# Nanobody designs against a Bacillaceae minor capsid protein

Target, a minor capsid protein from Bacillaceae (possibly one domain of it): MRVMDLITFIRAEVPGQYYANKLPPTGEHVLASCASVTIHPGGTYDEWTGKREPSFQILVRGEPYGDPEAEARAYQIFSALQNRRDVQVGADSLSIIRPVGSAPFYIGADDNNQPIYSMNFNTIIRGGVL

Starting nanobody, numbered sequentially along the chain: QVQLQESGGGLVQPGGSLRLSCAASGDVSGILNMGWYRQSPGKQRELVATINPDRGPYHVYSVKGRFTISRENAKNAWYLQMNSLKPEDTGVYYCHALSPGKPASWGQGTQVTVSS

Computed backbone of the complex, before any changes:
Amino acid sequence: MRVMDLITFIRAEVPGQYYANKLPPTGEHVLASCASVTIHPGGTYDEWTGKREPSFQILVRGEPYGDPEAEARAYQIFSALQNRRDVQVGADSLSIIRPVGSAPFYIGADDNNQPIYSMNFNTIIRGGVL
Amino acid sequence: QVQLQESGGGLVQPGGSLRLSCAASGDVSGILNMGWYRQSPGKQRELVATINPDRGPYHVYSVKGRFTISRENAKNAWYLQMNSLKPEDTGVYYCHALSPGKPASWGQGTQVTVSS
């Protein structure tokens, strides 16, 4: 699963600014309010079925002291992704997207007092090559 | 499947008011998030306001104090009261709904034009 394909899927559900792997510094072309998506390959490959089980993390950043805004956007993304079944992400057919935990959680603010919320998901990719 | 229908858009002078309505039909059980997005010409669709049954309303900074999102559970409807309208509020306004395990639902959009 490619991170840019996952971002394309997420952005269609909840419009916003999304970046691969890390939250970039706020600037002229990078809003304080944005999100990052990081894929972790997961530990399990099922050689019998060809299934892959990657996980991914979303970090949601808000404006300085903007905790309600960051939380609201985090809950939108969480609501859009929880328990999705039979979805296409680029070339990959995902049988499920399953949340880790019950809600996004606050992990602190950056040096510019921009709040950050985290959420994590497990996925199952069908081994349906051919 | 949830179907969403916007109404209440139009042409208005700066400083005027409009009230947008979104009516939801179909499988309306389980809607967790209701909201309004807008799209100005040449820009991406942006959040305006959201409301969650358990967490209440949220308004983006640029509309706070001028716009108010509200909901009417008995009618499966939510509203955007838009006061003190400015030319930069011009765009297509979309209602948006999120339910667990389902794709996002969008209305077809309603045009709001703020011009003298």

All structures and binding changes here came from a computational model that evaluated predicted interfaces, and none was measured.

## 1. N52H

N52H increased predicted binding over the starting design and became the incumbent. Asn52 in CDR2 had made no consistent contact, whereas histidine packed against the target's helical Tyr75, probably because its ring offered a broader surface. The binder's Asn33 also gained packing against target Gln76.

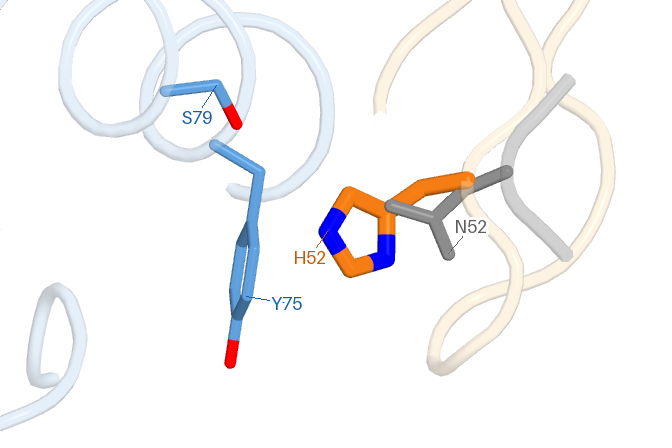
N52H beside target Tyr75 and Ser79, with the old side chain gray, the new one orange and target residues blue. Only one of the repeated predictions is pictured each time, with dashes for its possible hydrogen bonds; the discussion ignores those that don't recur across predictions.

## 2. K102R/P103L

K102R/P103L was predicted to be highly detrimental relative to the incumbent. In CDR3, Lys102 had only grazed target Glu13, Ala80 and Arg84, while Pro103 had packed against Arg84. The variant could not be placed reliably. Losing proline's rigidity may have loosened the loop, but neither substitution was isolated.

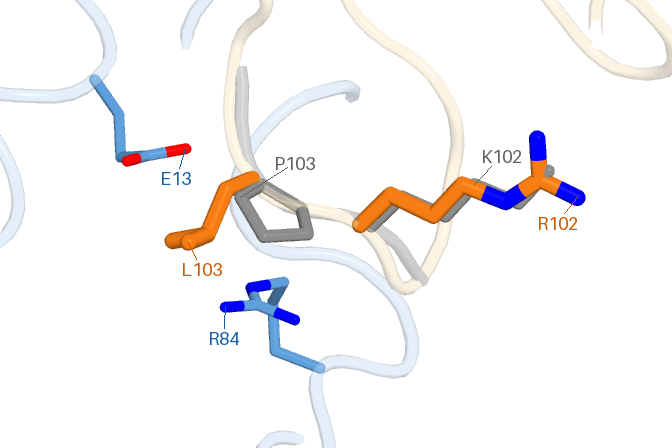
K102R/P103L with target Glu13 and Arg84.

## 3. L32N/K102R

L32N/K102R had higher predicted affinity and became the incumbent. Leu32 in CDR1 had brushed target Ser79 and Gln82; asparagine hydrogen-bonded to Ser79, a natural partner for its amide. Arg102 stayed as peripheral as lysine. The new bond was the likelier source of the gain, and arginine's acceptability here cast suspicion on P103L in design 2.

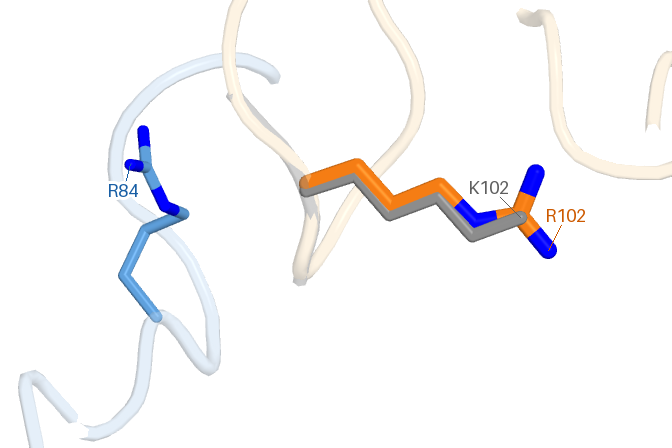
K102R near target Arg84.

## 4. N33E/T50S

The modelled outcome of N33E/T50S was a large loss of engagement. Asn33 in CDR1 and Thr50 in CDR2 had both packed against target Gln76, which their replacements hardly reached. The binder also lost Asn32's hydrogen bond to Ser79 and Arg55's salt bridge to Glu71. Adding a charge while removing a methyl group may have unsettled the fit along this helix.

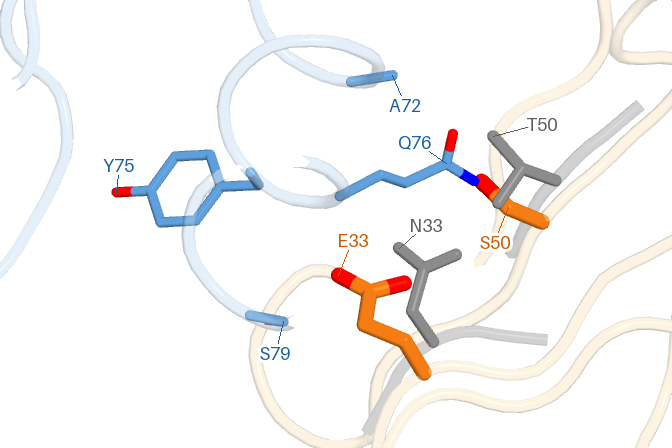
N33E/T50S with target Ala72, Tyr75, Gln76 and Ser79.

## 5. R102P

R102P brought a large decrease in predicted binding. Arg102 had made only glancing contacts, yet the variant had no dependable binding position. Proline restricts the backbone and removes its amide hydrogen, so it may have distorted CDR3 beside Gly101, whose backbone bonded to target Gln82.

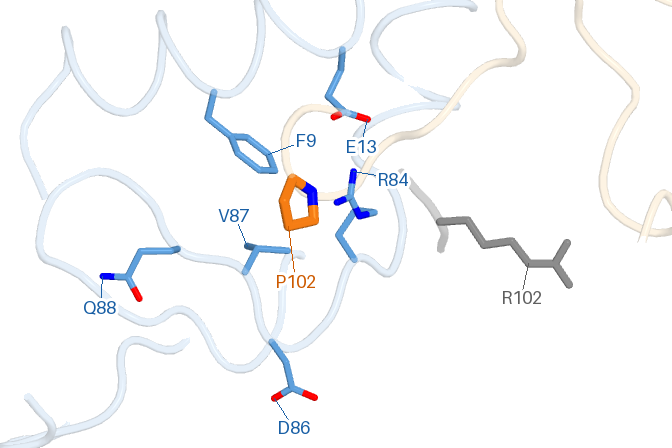
R102P laid onto the incumbent's pose, near target Glu13 and Arg84.

## 6. N32D/R102S

N32D/R102S was expected to harm binding severely, and no convincing complex formed. Aspartate kept the shape of the binder's Asn32, which had bonded to target Ser79, but lacked its hydrogen-bond donor. Together with the removal of Arg102, it also made the binder more negative, possibly a poor match for a site containing several glutamates.

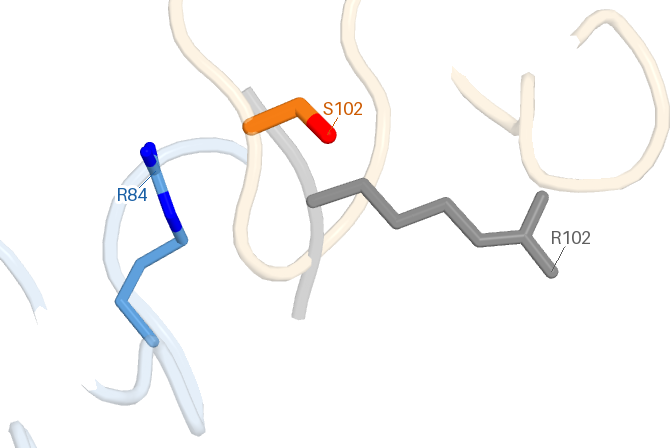
R102S near target Arg84.

## 7. G101N

Predicted affinity was far lower with G101N. Gly101 in CDR3 had formed a backbone-to-backbone hydrogen bond with Gln82 in a target loop. Asparagine lost that bond and packed against target Asn83 instead. The close approach of the two backbones probably depended on glycine's small size and flexibility.

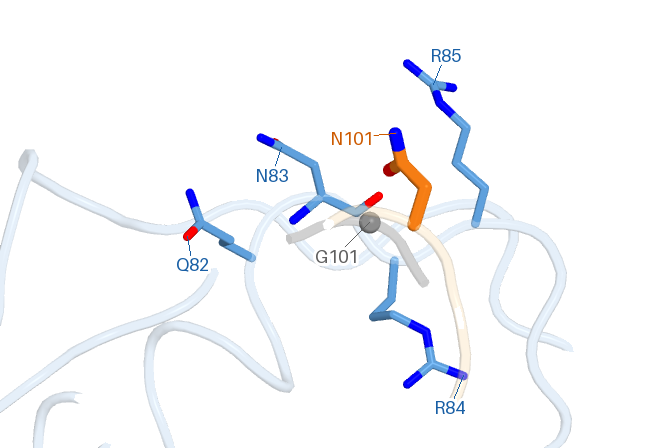
G101N with target Gln82, Asn83, Arg84 and Arg85.

## 8. N33Q/Y58S

N33Q/Y58S resulted in a large loss of modelled engagement. The binder's Gln33 kept its packing against target Gln76, added packing against Tyr75, and hydrogen-bonded to Ser79 and the Tyr75 backbone. In CDR2, however, Tyr58 had covered target Glu69 and Ala72, which serine scarcely touched. Losing the ring may have outweighed the new bonds, although glutamine could have carried its own cost.

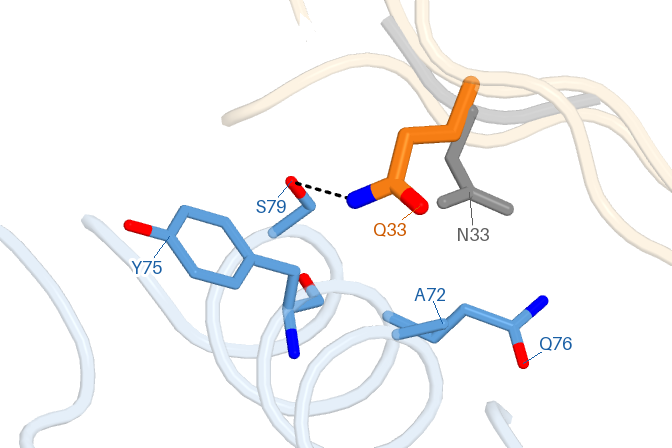
N33Q with target Ala72, Tyr75, Gln76 and Ser79.

## 9. S99N/R102P

Computed binding decreased sharply with S99N/R102P, and the binder's placement became uncertain. Ser99 in CDR3 had only skimmed target Ser79. Because R102P alone had done similar damage, this design revealed little about asparagine at position 99.

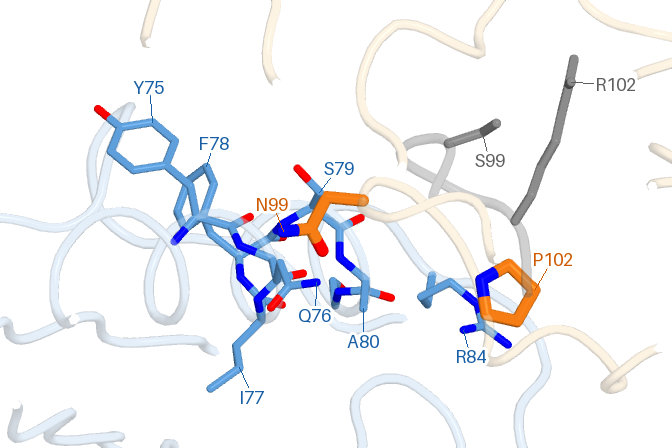
S99N/R102P laid onto the incumbent's pose, near target Ser79, Ala80 and Arg84.

## 10. A104V

A104V was predicted to be strongly detrimental. Like alanine, valine at this CDR3 position packed against target Glu13 and hydrogen-bonded to it through the backbone, so the contacts did not explain the loss. Its branched side chain may have crowded the site or strained the loop.

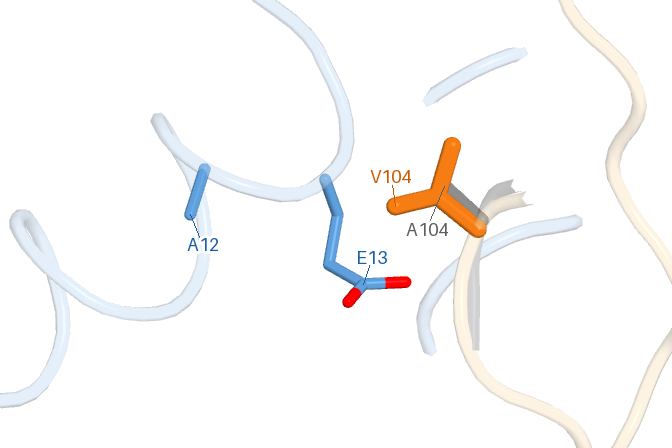
A104V with target Ala12 and Glu13.

## 11. R55N/R102W

R55N/R102W had lower predicted affinity than the incumbent. Asn55 in CDR2 still packed against target Glu71 and Tyr75 but, being neutral, could not retain arginine's salt bridge to Glu71. Trp102 remained at the margin of the interface. The missing charge pair was a plausible cause, though tryptophan may have contributed.

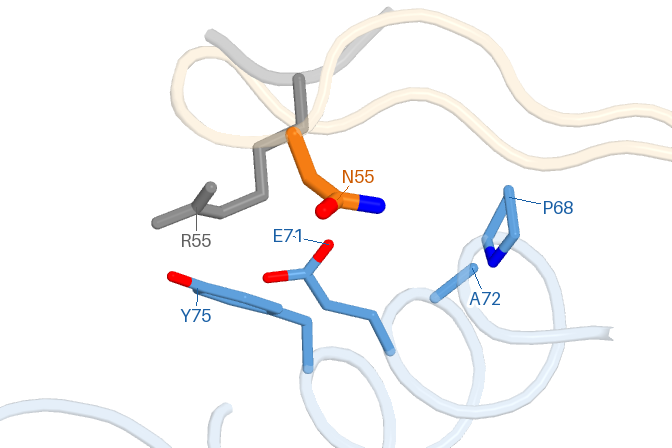
R55N with target Pro68, Glu71, Ala72 and Tyr75.

## 12. L98T

The predicted effect of L98T on engagement was a large loss. Leu98 in CDR3 had packed across target Gln76, Ser79 and Ala80. Threonine kept the last two contacts and added a hydrogen bond to Ser79, but no longer reached Gln76. This patch appeared to reward nonpolar coverage more than an extra polar bond.

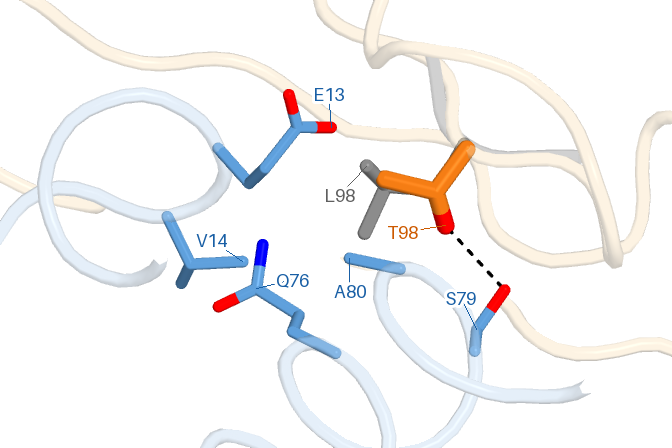
L98T with target Gln76, Ser79 and Ala80.

## 13. P53L/Y58F

P53L/Y58F increased predicted binding and became the incumbent. Position 53 in CDR2 made no lasting contact with either side chain. Phe58 kept tyrosine's packing against target Glu69 and Ala72 and also met Pro68, as tyrosine had in the starting design. The hydroxyl thus seemed dispensable, but the gain could have come from either closer ring packing or a change in loop shape.

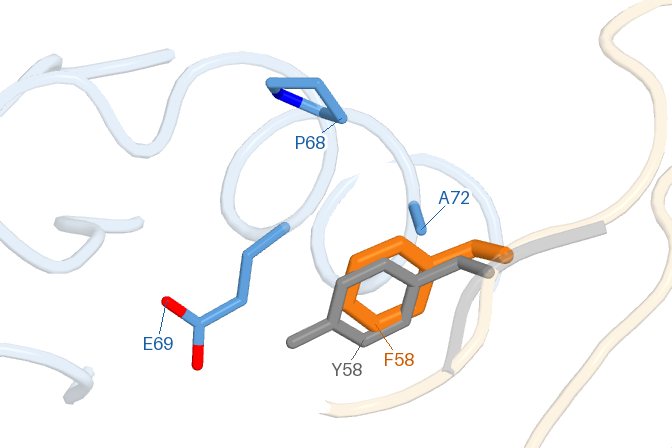
Y58F with target Pro68, Glu69 and Ala72.

## 14. N33F/L98K

N33F/L98K was expected to be very damaging relative to the new incumbent, and it gave no reliable pose. The binder's Asn33 and Leu98 had both rested against target Gln76. A bulky ring may not have fitted there, and lysine would have brought a charge to a patch previously covered by a nonpolar side chain.

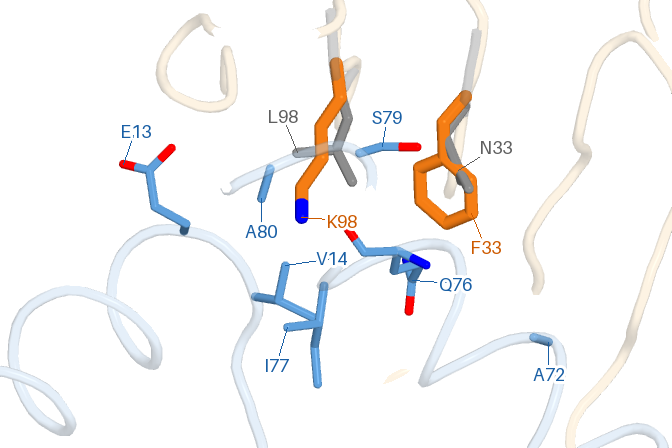
N33F/L98K laid onto the incumbent's pose, near target Gln76, Ser79 and Ala80.

## 15. N33L/P100S

Modelled affinity was much lower for N33L/P100S. Leu33 still packed against target Gln76, and Ser100 in CDR3 against Gln82, but the binder's Asn32 lost its hydrogen bond to Ser79. Leucine may have displaced its neighbor, or removing proline may have loosened CDR3.

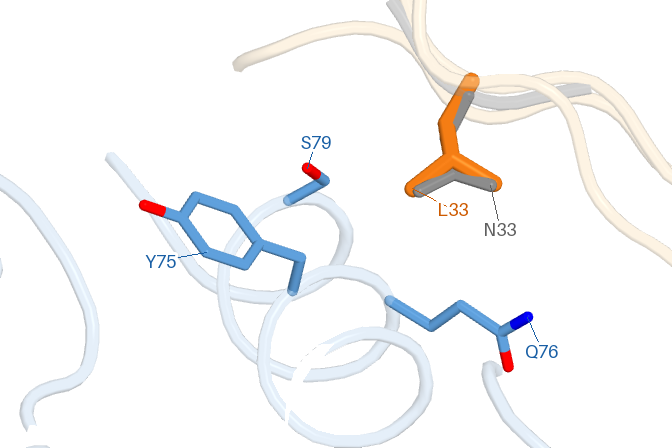
N33L with target Tyr75, Gln76 and Ser79.

## 16. L98F/G101F

L98F/G101F led to a large loss of predicted engagement, with no trustworthy complex. It put large rings at two CDR3 positions: Leu98, which had lain against the target helix, and Gly101, which had bonded to the Gln82 backbone. The result was consistent with a need for glycine at 101, leaving phenylalanine at 98 unresolved.

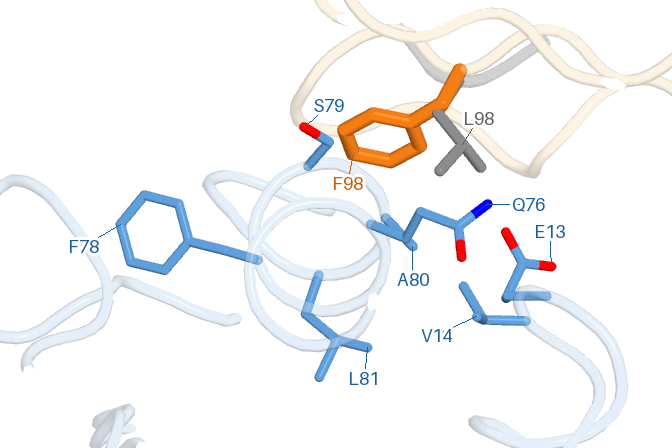
L98F laid onto the incumbent's pose, near target Gln76, Ser79 and Ala80.

## The resulting nanobody

Design 13 was the best overall, carrying L32N/N52H/P53L/Y58F/K102R. Its interface was modelled with confidence, and its predicted binding was far stronger than that of the starting design.

Final sequence: QVQLQESGGGLVQPGGSLRLSCAASGDVSGINNMGWYRQSPGKQRELVATIHLDRGPFHVYSVKGRFTISRENAKNAWYLQMNSLKPEDTGVYYCHALSPGRPASWGQGTQVTVSS

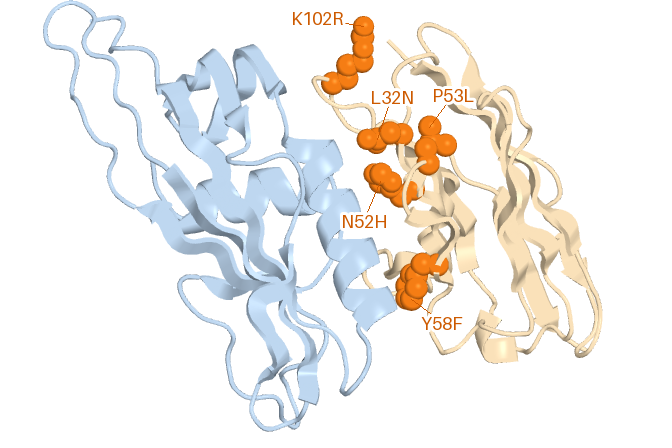
The final complex, with the target pale blue, the binder pale orange and side chains that differ from the start as orange spheres.

## What the predictions favor

The predictions favored close coverage of the target helix from Pro68 to Ala80. On the binder, that meant an aromatic ring at 58 over Pro68, Glu69 and Ala72, arginine at 55 paired with Glu71, histidine at 52 against Tyr75, and asparagine at 32 bonded to Ser79. Target Gln76 was central, contacted by the binder's Asn33, Tyr37, Thr50 and Leu98. Of these preferences, only His52 and Leu98 were supported by single substitutions.

Beyond that helix, the models favored a largely unchanged CDR3: Pro100 and Gly101 at target Gln82, Pro103 against Arg84, and His96 and a small Ala104 at Glu13. Framework residues Tyr37, Arg45 and Trp106 packed around target Pro15, and Leu47 against Arg73.

The substitutions to avoid, on these predictions, were a side chain at 101, proline at 102, valine at 104 and a shorter polar residue at 98. Every design that replaced Asn33 also fared much worse, though always alongside a second substitution. Extra hydrogen bonds did not rescue designs that gave up packing against the helix.